The target is an MmcQ-like protein from the Bacteroidota/Chlorobiota group.

Target sequence: MLEKIREYCLQKTHVTESMPFDENTLVFKLYNKIFALIRLEKNPLHITLKCNPNKALELREEYTQILPGYHANKKHWNTIILKNLPLSLIHEWIDESYQLVNNGLPKKLKF

Starting minibinder sequence: PSEMDKEVERLLRRVLAALREAGKAAPKEEKTYFRIKKMFFSGDLDSENSLLVLDPLLADVEERIREAAAQ

Structure prediction before any mutation:
Amino acid sequence: MLEKIREYCLQKTHVTESMPFDENTLVFKLYNKIFALIRLEKNPLHITLKCNPNKALELREEYTQILPGYHANKKHWNTIILKNLPLSLIHEWIDESYQLVNNGLPKKLKF
Amino acid sequence: PSEMDKEVERLLRRVLAALREAGKAAPKEEKTYFRIKKMFFSGDLDSENSLLVLDPLLADVEERIREAAAQ
Repeated sequence: MLEKIREYCLQKTHVTESMPFDENTLVFKLYNKIFALIRLEKNPLHITLKCNPNKALELREEYTQILPGYHANKKHWNTIILKNLPLSLIHEWIDESYQLVNNGLPKKLKF
Repeated sequence: PSEMDKEVERLLRRVLAALREAGKAAPKEEKTYFRIKKMFFSGDLDSENSLLVLDPLLADVEERIREAAAQ
């Protein structure tokens, strides 16, 4: 599971992987902006992804695995428990997060 | 400072208050807090990224408090 998610994130353009805060938090950035964050100490794994606010609410109603952000992040970010979810759906949500982060980049950096 | 910067600073204060309540129960979370704070004020971590990582950190500290109270 983890390796397939890592590979899927890393094949995207201008993506880097790091653990800048502690040994349990794996971060994928598009340039300097986080689009995917994995809590390695959680079993099952948790991934946090950016999501359109209306879609984030809909997904939380549809999937028990999807948790709201605790504070200001609950509008634009979902935390997803990676249990009983097809990899293709996880890839779709990763793609959407990456695209949303790209859309928010300065015009000079967008591709 | 931007509204998002102000939100980061408010969340930093909330996490610090929770760490003070946790005392010795959240040593890993305390270390992570000071690293995030340093990165934010040095400009190495922008406001949106800071909110993203502080949010679960606050939840973690609150869990350490509940665990300690149950002992």

All structures and binding effects described here are computed, not measured.

Binding after Leu11Phe + Leu58Phe is predicted to remain comparable to that of the reference, the best design so far and initially the starting binder. Phe11 in helix 1 gains packing against target His71, while position 58 in helix 3 loses it, so the changes may offset each other. Neither is kept.

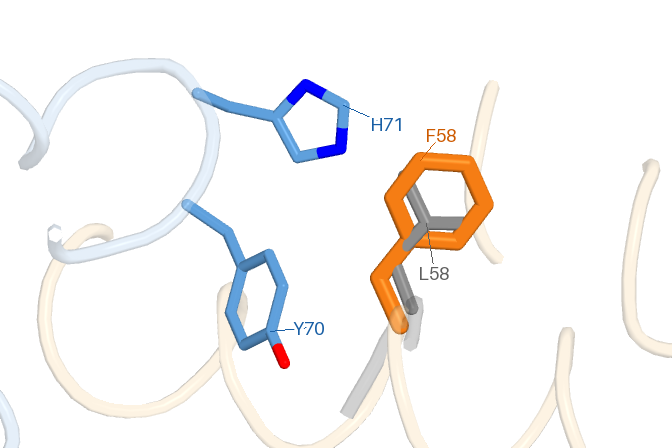
Leu58Phe, with the old side chain in gray, the new one in orange, and target Tyr70 and His71 in blue. Dashes in these pictures mark polar contacts in a single prediction; the discussion ignores those that don't recur across predictions.

For the Glu48Met variant, the predicted strength of binding shrinks sharply. Glu48 in helix 3 forms salt bridges with target Lys33 and Lys50, which uncharged methionine cannot do. That is the likely cause, although the variant cannot be placed reliably on the target.

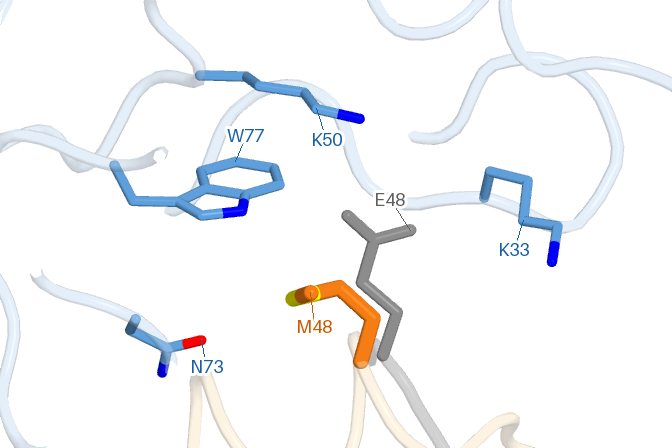
Glu48Met with target Lys33, Lys50, Asn73 and Trp77.

Computed affinity following Glu48Leu + Asp55Glu turns out much lower, with no dependable binding geometry. Position 48 again loses its charge. Asp55, which packs against target Tyr70 and His71 and hydrogen-bonds to Asn73, is lengthened by one carbon, but its share of the loss cannot be separated.

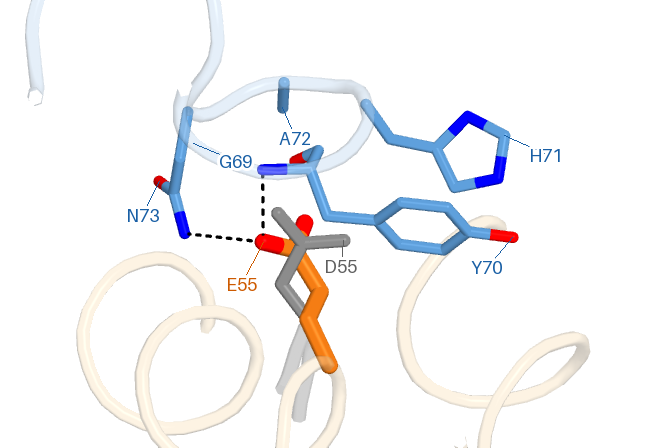
Asp55Glu beside target residues Gly69 to Asn73.

The binder carrying Leu11Lys + Leu52Met is predicted to fall far short of the reference. Lys11 only grazes target His71, while Met52 keeps the leucine's contacts with target Ile34, Leu37 and Trp77 and adds Thr48. However, binder Glu48 loses its salt bridge to target Lys33, suggesting that one or both mutations disturb the seating of helix 3.

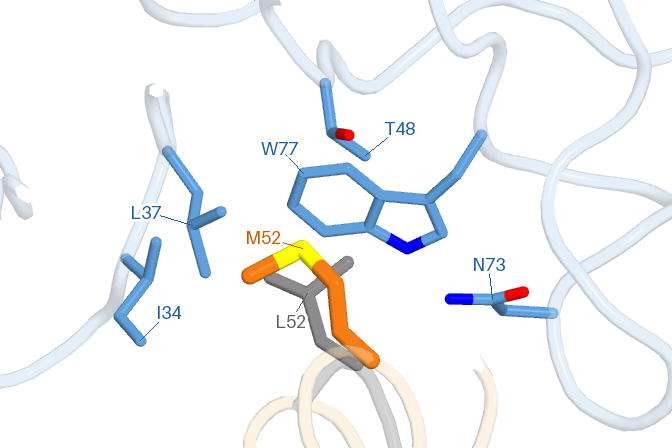
Leu52Met among target Ile34, Leu37, Thr48 and Trp77.

Modelled binding improves after Pro56Ala, and this variant becomes the reference. Proline hardly reaches target Arg39, whereas alanine packs against it, and binder Glu63 gains a salt bridge to target Lys42. Alanine also supplies the backbone NH that proline lacks, which may steady helix 3.

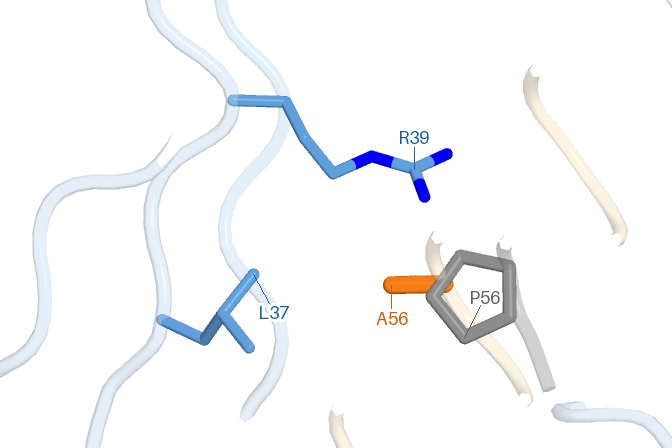
Pro56Ala with target Leu37 and Arg39.

For the Arg35Val variant, the expected strength of binding persists, and the reference stands. Arg35 in helix 2 hydrogen-bonds to the backbone of target Pro20 and rests against Phe21. Valine retains only the packing, so the hydrogen bond appears dispensable.

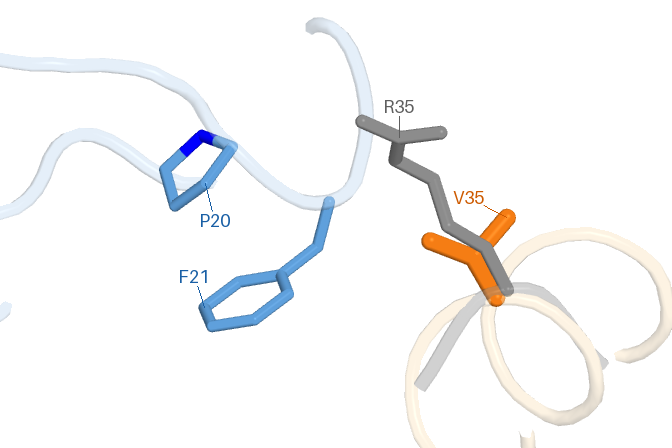
Arg35Val with target Pro20 and Phe21.

Predicted affinity following Leu52Gln is much lower. Glutamine still meets target Thr48 and Trp77 but gives up Ile34 and Leu37, and the bridge from binder Glu48 to target Lys33 disappears. A polar amide is probably a poor match for this largely hydrophobic patch on the target's strands.

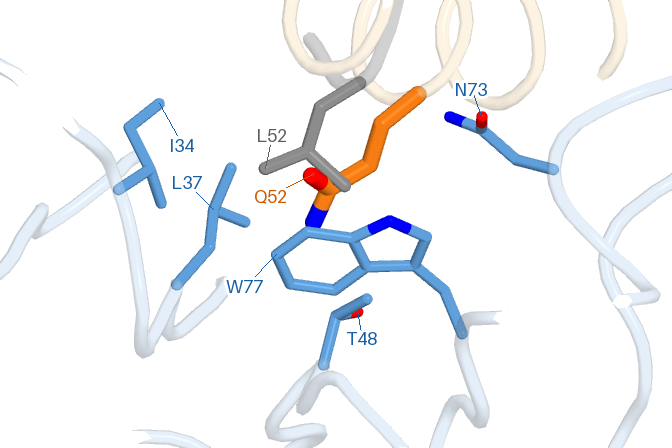
Leu52Gln among target Ile34, Leu37, Thr48 and Trp77.

With Asp46Asn + Leu51Ala, the binder greatly underperforms the reference in computed binding. Neutralizing loop residue 46 removes its salt bridge to target Lys33. Shortening Leu51 in helix 3 removes packing against target Ala72, leaving a marginal contact with Asn73. Binder Thr32 and Leu45 also lose contacts, and either mutation could be responsible.

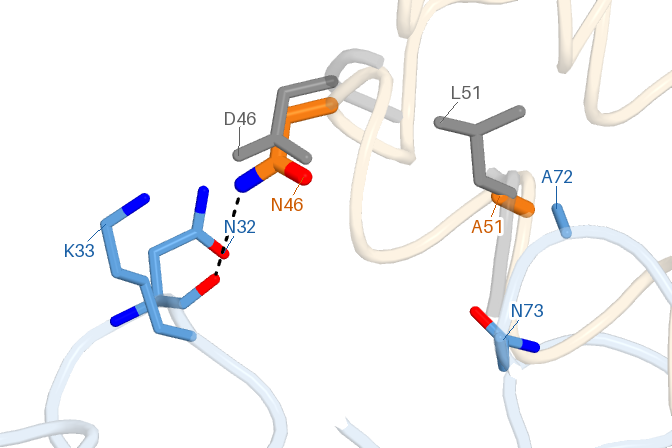
Asp46Asn + Leu51Ala with target Asn32, Lys33, Ala72 and Asn73.

Binding after Asp55Leu + Glu63Asp is predicted to deteriorate severely, and the variant's placement is uncertain. In the reference, Asp55 hydrogen-bonds to the target loop at Tyr70 and His71, and Glu63 pairs with target Lys42. A leucine side chain cannot form those hydrogen bonds and aspartate has less reach, so both mutations may contribute.

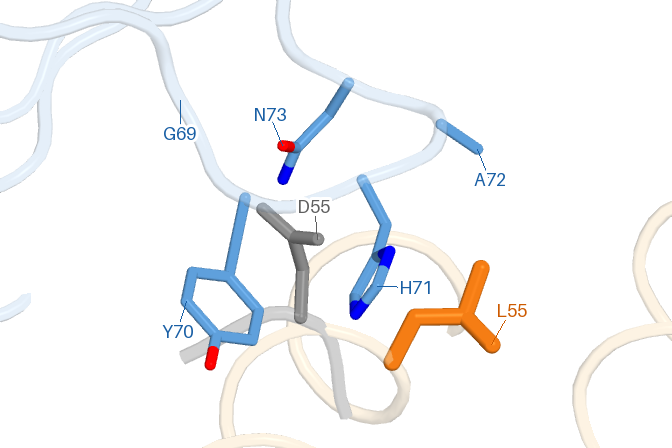
Asp55Leu beside target residues Gly69 to Asn73.

For the Arg35Lys variant, modelled binding strength holds, leaving the reference unchanged. Lysine, also long and positively charged, reproduces both the hydrogen bond to the backbone of target Pro20 and the packing against Phe21.

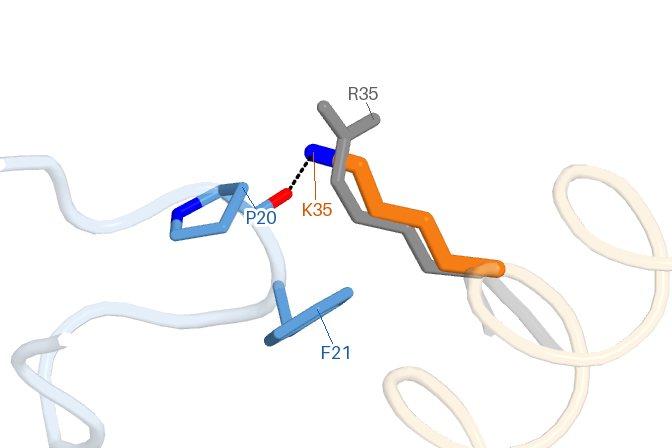
Arg35Lys with target Pro20 and Phe21.

Computed affinity following Thr32Asp turns out far lower. Thr32 in helix 2 touches target Asp22 and hydrogen-bonds to it. Aspartate replaces this pairing with two neighboring negative charges, whose repulsion probably accounts for the drop.

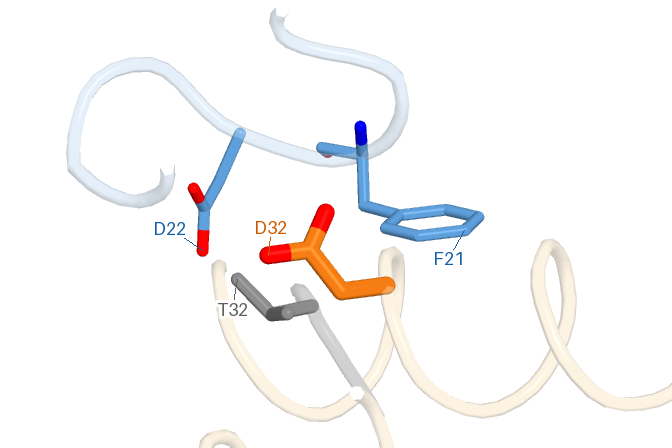
Thr32Asp with target Phe21 and Asp22.

The binder carrying Asn49Asp + Ala56Leu is predicted to outperform the reference by a wide margin, and it becomes the new reference. Asp49 in helix 3 keeps the packing and backbone hydrogen bond with target Ile34, while trading a hydrogen bond to the backbone of target Asn32 for a salt bridge with Lys33. That lysine now pairs with three binder carboxylates, from Asp46, Glu48 and Asp49. Leu56 lies against target Leu37 instead of Arg39, taking over a contact from binder Leu52. Both charge pairing and hydrophobic packing plausibly help, but neither mutation is tested alone.

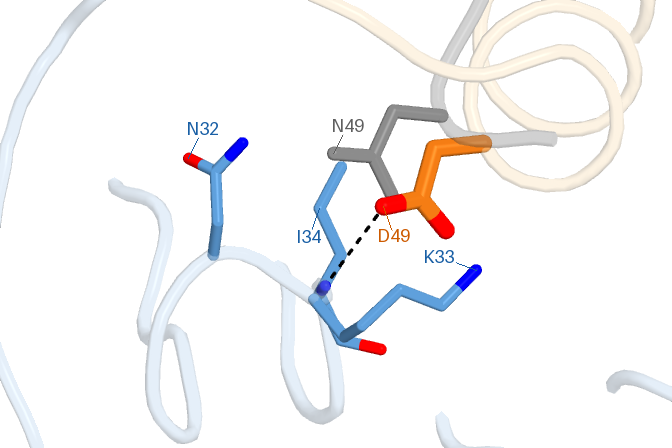
Asn49Asp with target Asn32, Lys33 and Ile34.

Expected binding after Met39Gln remains comparable, and the mutation is not carried forward. Glutamine preserves this helix 2 position's contact with target Phe21 and adds a hydrogen bond to the backbone of Pro20. The cost of taking an amide out of water may cancel the benefit of that bond.

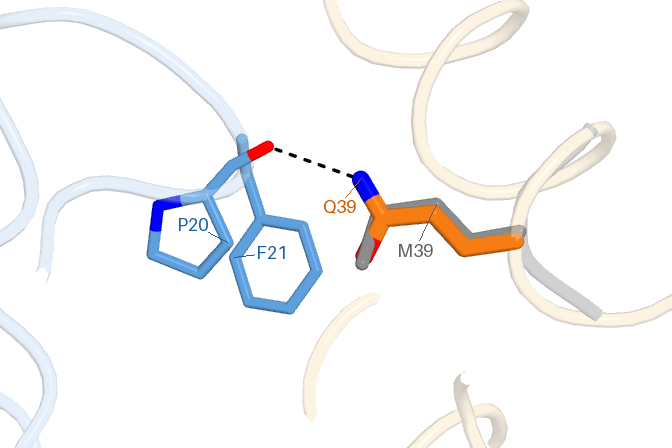
Met39Gln with target Pro20 and Phe21.

For the Leu45Glu + Asp55Arg variant, predicted binding strength falls steeply, and no reliable complex emerges. The first mutation puts a charge on a loop residue that packs against target Phe21. The second replaces a short, acidic hydrogen-bond partner of target His71 with a long, basic one. Either could disrupt the interface.

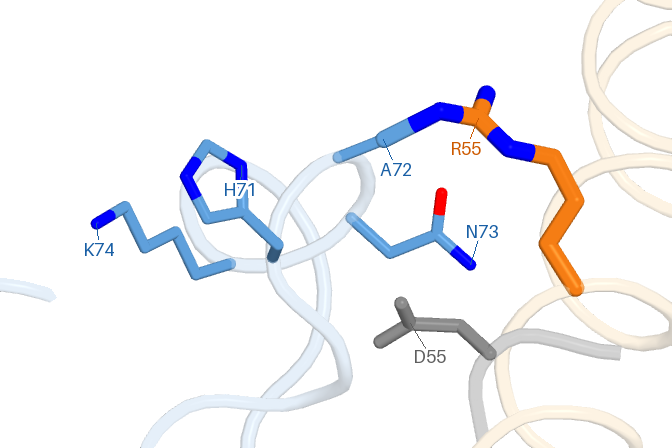
Asp55Arg beside target residues His71 to Lys74.

Modelled affinity following Arg35Phe is lower. Phenylalanine loses the hydrogen bond to target Pro20 and only brushes Phe21, which also loses its contact with binder Thr32. Because valine is tolerated without that hydrogen bond, poor packing of the rigid ring is the likelier explanation.

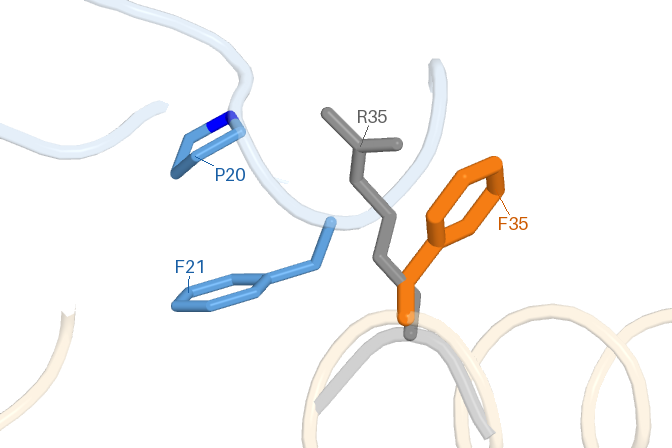
Arg35Phe with target Pro20 and Phe21.

With Asp49Pro, the binder trails far behind the reference in predicted binding. Proline forfeits the salt bridge to target Lys33 and the hydrogen bond to the Ile34 backbone, and makes little contact with that residue. Binder Glu48 also loses its bridge to Lys33, so the damage appears to spread through the acidic cluster.

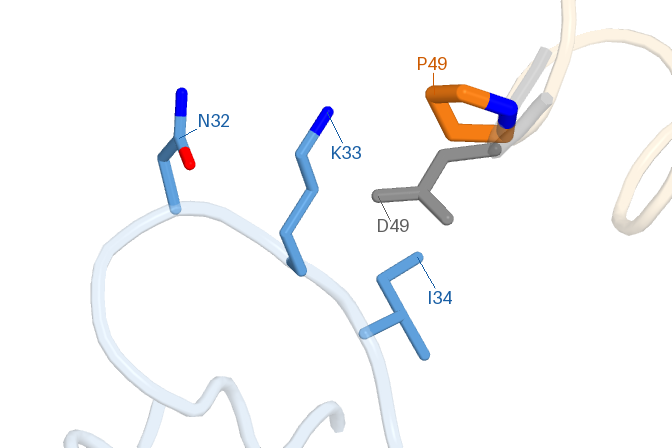
Asp49Pro with target Asn32, Lys33 and Ile34.

Computed binding after Asp46Glu stays about the same, and the reference is retained. Glutamate maintains the packing and salt bridge with target Lys33, although binder Asp49 loses its own bridge to that lysine. The loop position seems to accommodate either acid.

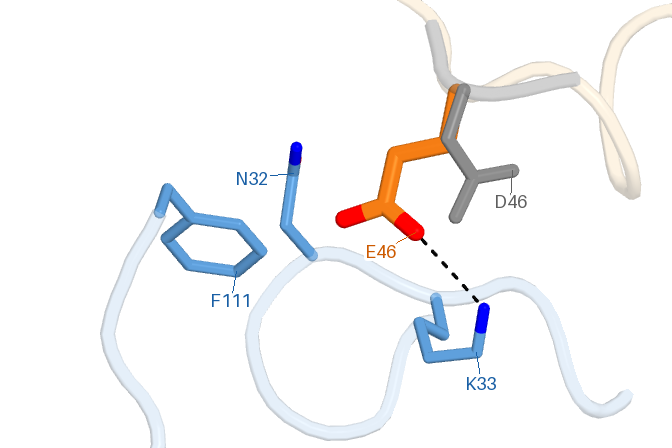
Asp46Glu with target Asn32, Lys33 and Phe111.

For the Asp49Glu variant, the predicted strength of binding shrinks. Glutamate keeps both interactions with target Ile34 and lies against Lys33, but neither it nor binder Glu48 now forms a salt bridge with that lysine. The charge is unchanged, which suggests that side-chain length matters more here than at position 46.

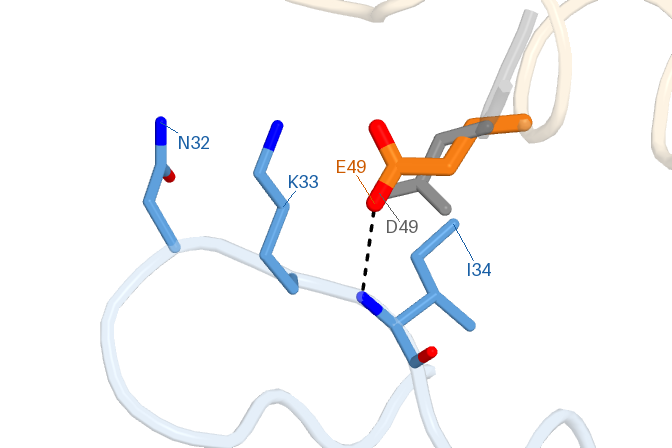
Asp49Glu with target Asn32, Lys33 and Ile34.

Expected affinity following Val53Asp turns out much lower, and the variant has no trustworthy position on the target. Val53 in helix 3 sits against target Phe21, where aspartate would probably bury a charge beside a nonpolar ring.

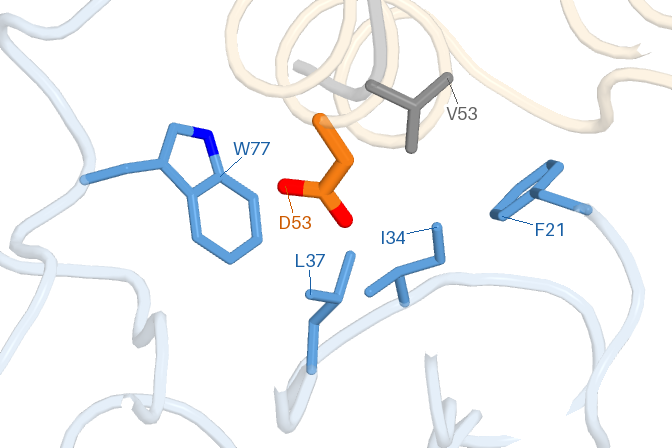
Val53Asp laid onto the reference pose, with target Phe21, Ile34, Leu37 and Trp77.

The best design overall is the Asn49Asp + Ala56Leu variant, which differs from the start by Asn49Asp + Pro56Leu. It is predicted to bind far better than the starting binder, and its interface is modelled with confidence.

Final sequence: PSEMDKEVERLLRRVLAALREAGKAAPKEEKTYFRIKKMFFSGDLDSEDSLLVLDLLLADVEERIREAAAQ

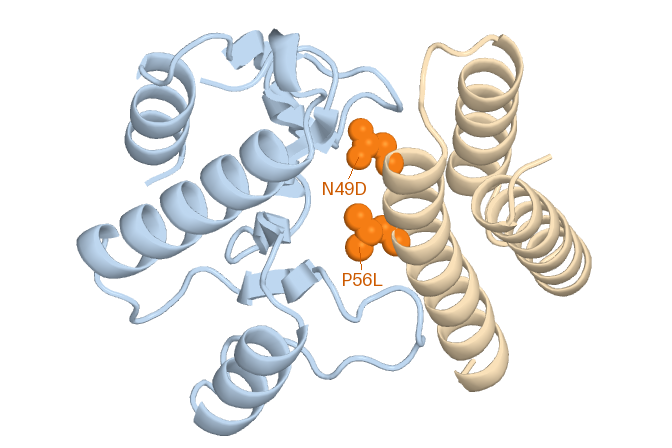
The final complex, with the target in pale blue, the binder in pale orange, and the Asn49Asp + Pro56Leu side chains as orange spheres.

Against this target, the predictions favor an acidic cluster around target Lys33, with aspartate or glutamate at binder position 46, glutamate at 48, which also reaches target Lys50, and aspartate at 49. They favor leucines at binder positions 52 and 56, against target Trp77 and Leu37, and a nonpolar surround for target Phe21 built from binder Ile36, Leu45 and Val53. Binder positions 35 and 39 tolerate the substitutions that keep packing on that ring. The preferred polar pairings are binder Thr32 with target Asp22 and binder Asp55 with target His71, although Asp55 is only ever changed alongside another residue.

The predictions argue against removing charge from the acidic cluster, placing proline or glutamate at 49, leaving proline at 56, introducing aspartate at 32 or 53, making 52 polar, or putting phenylalanine at 35.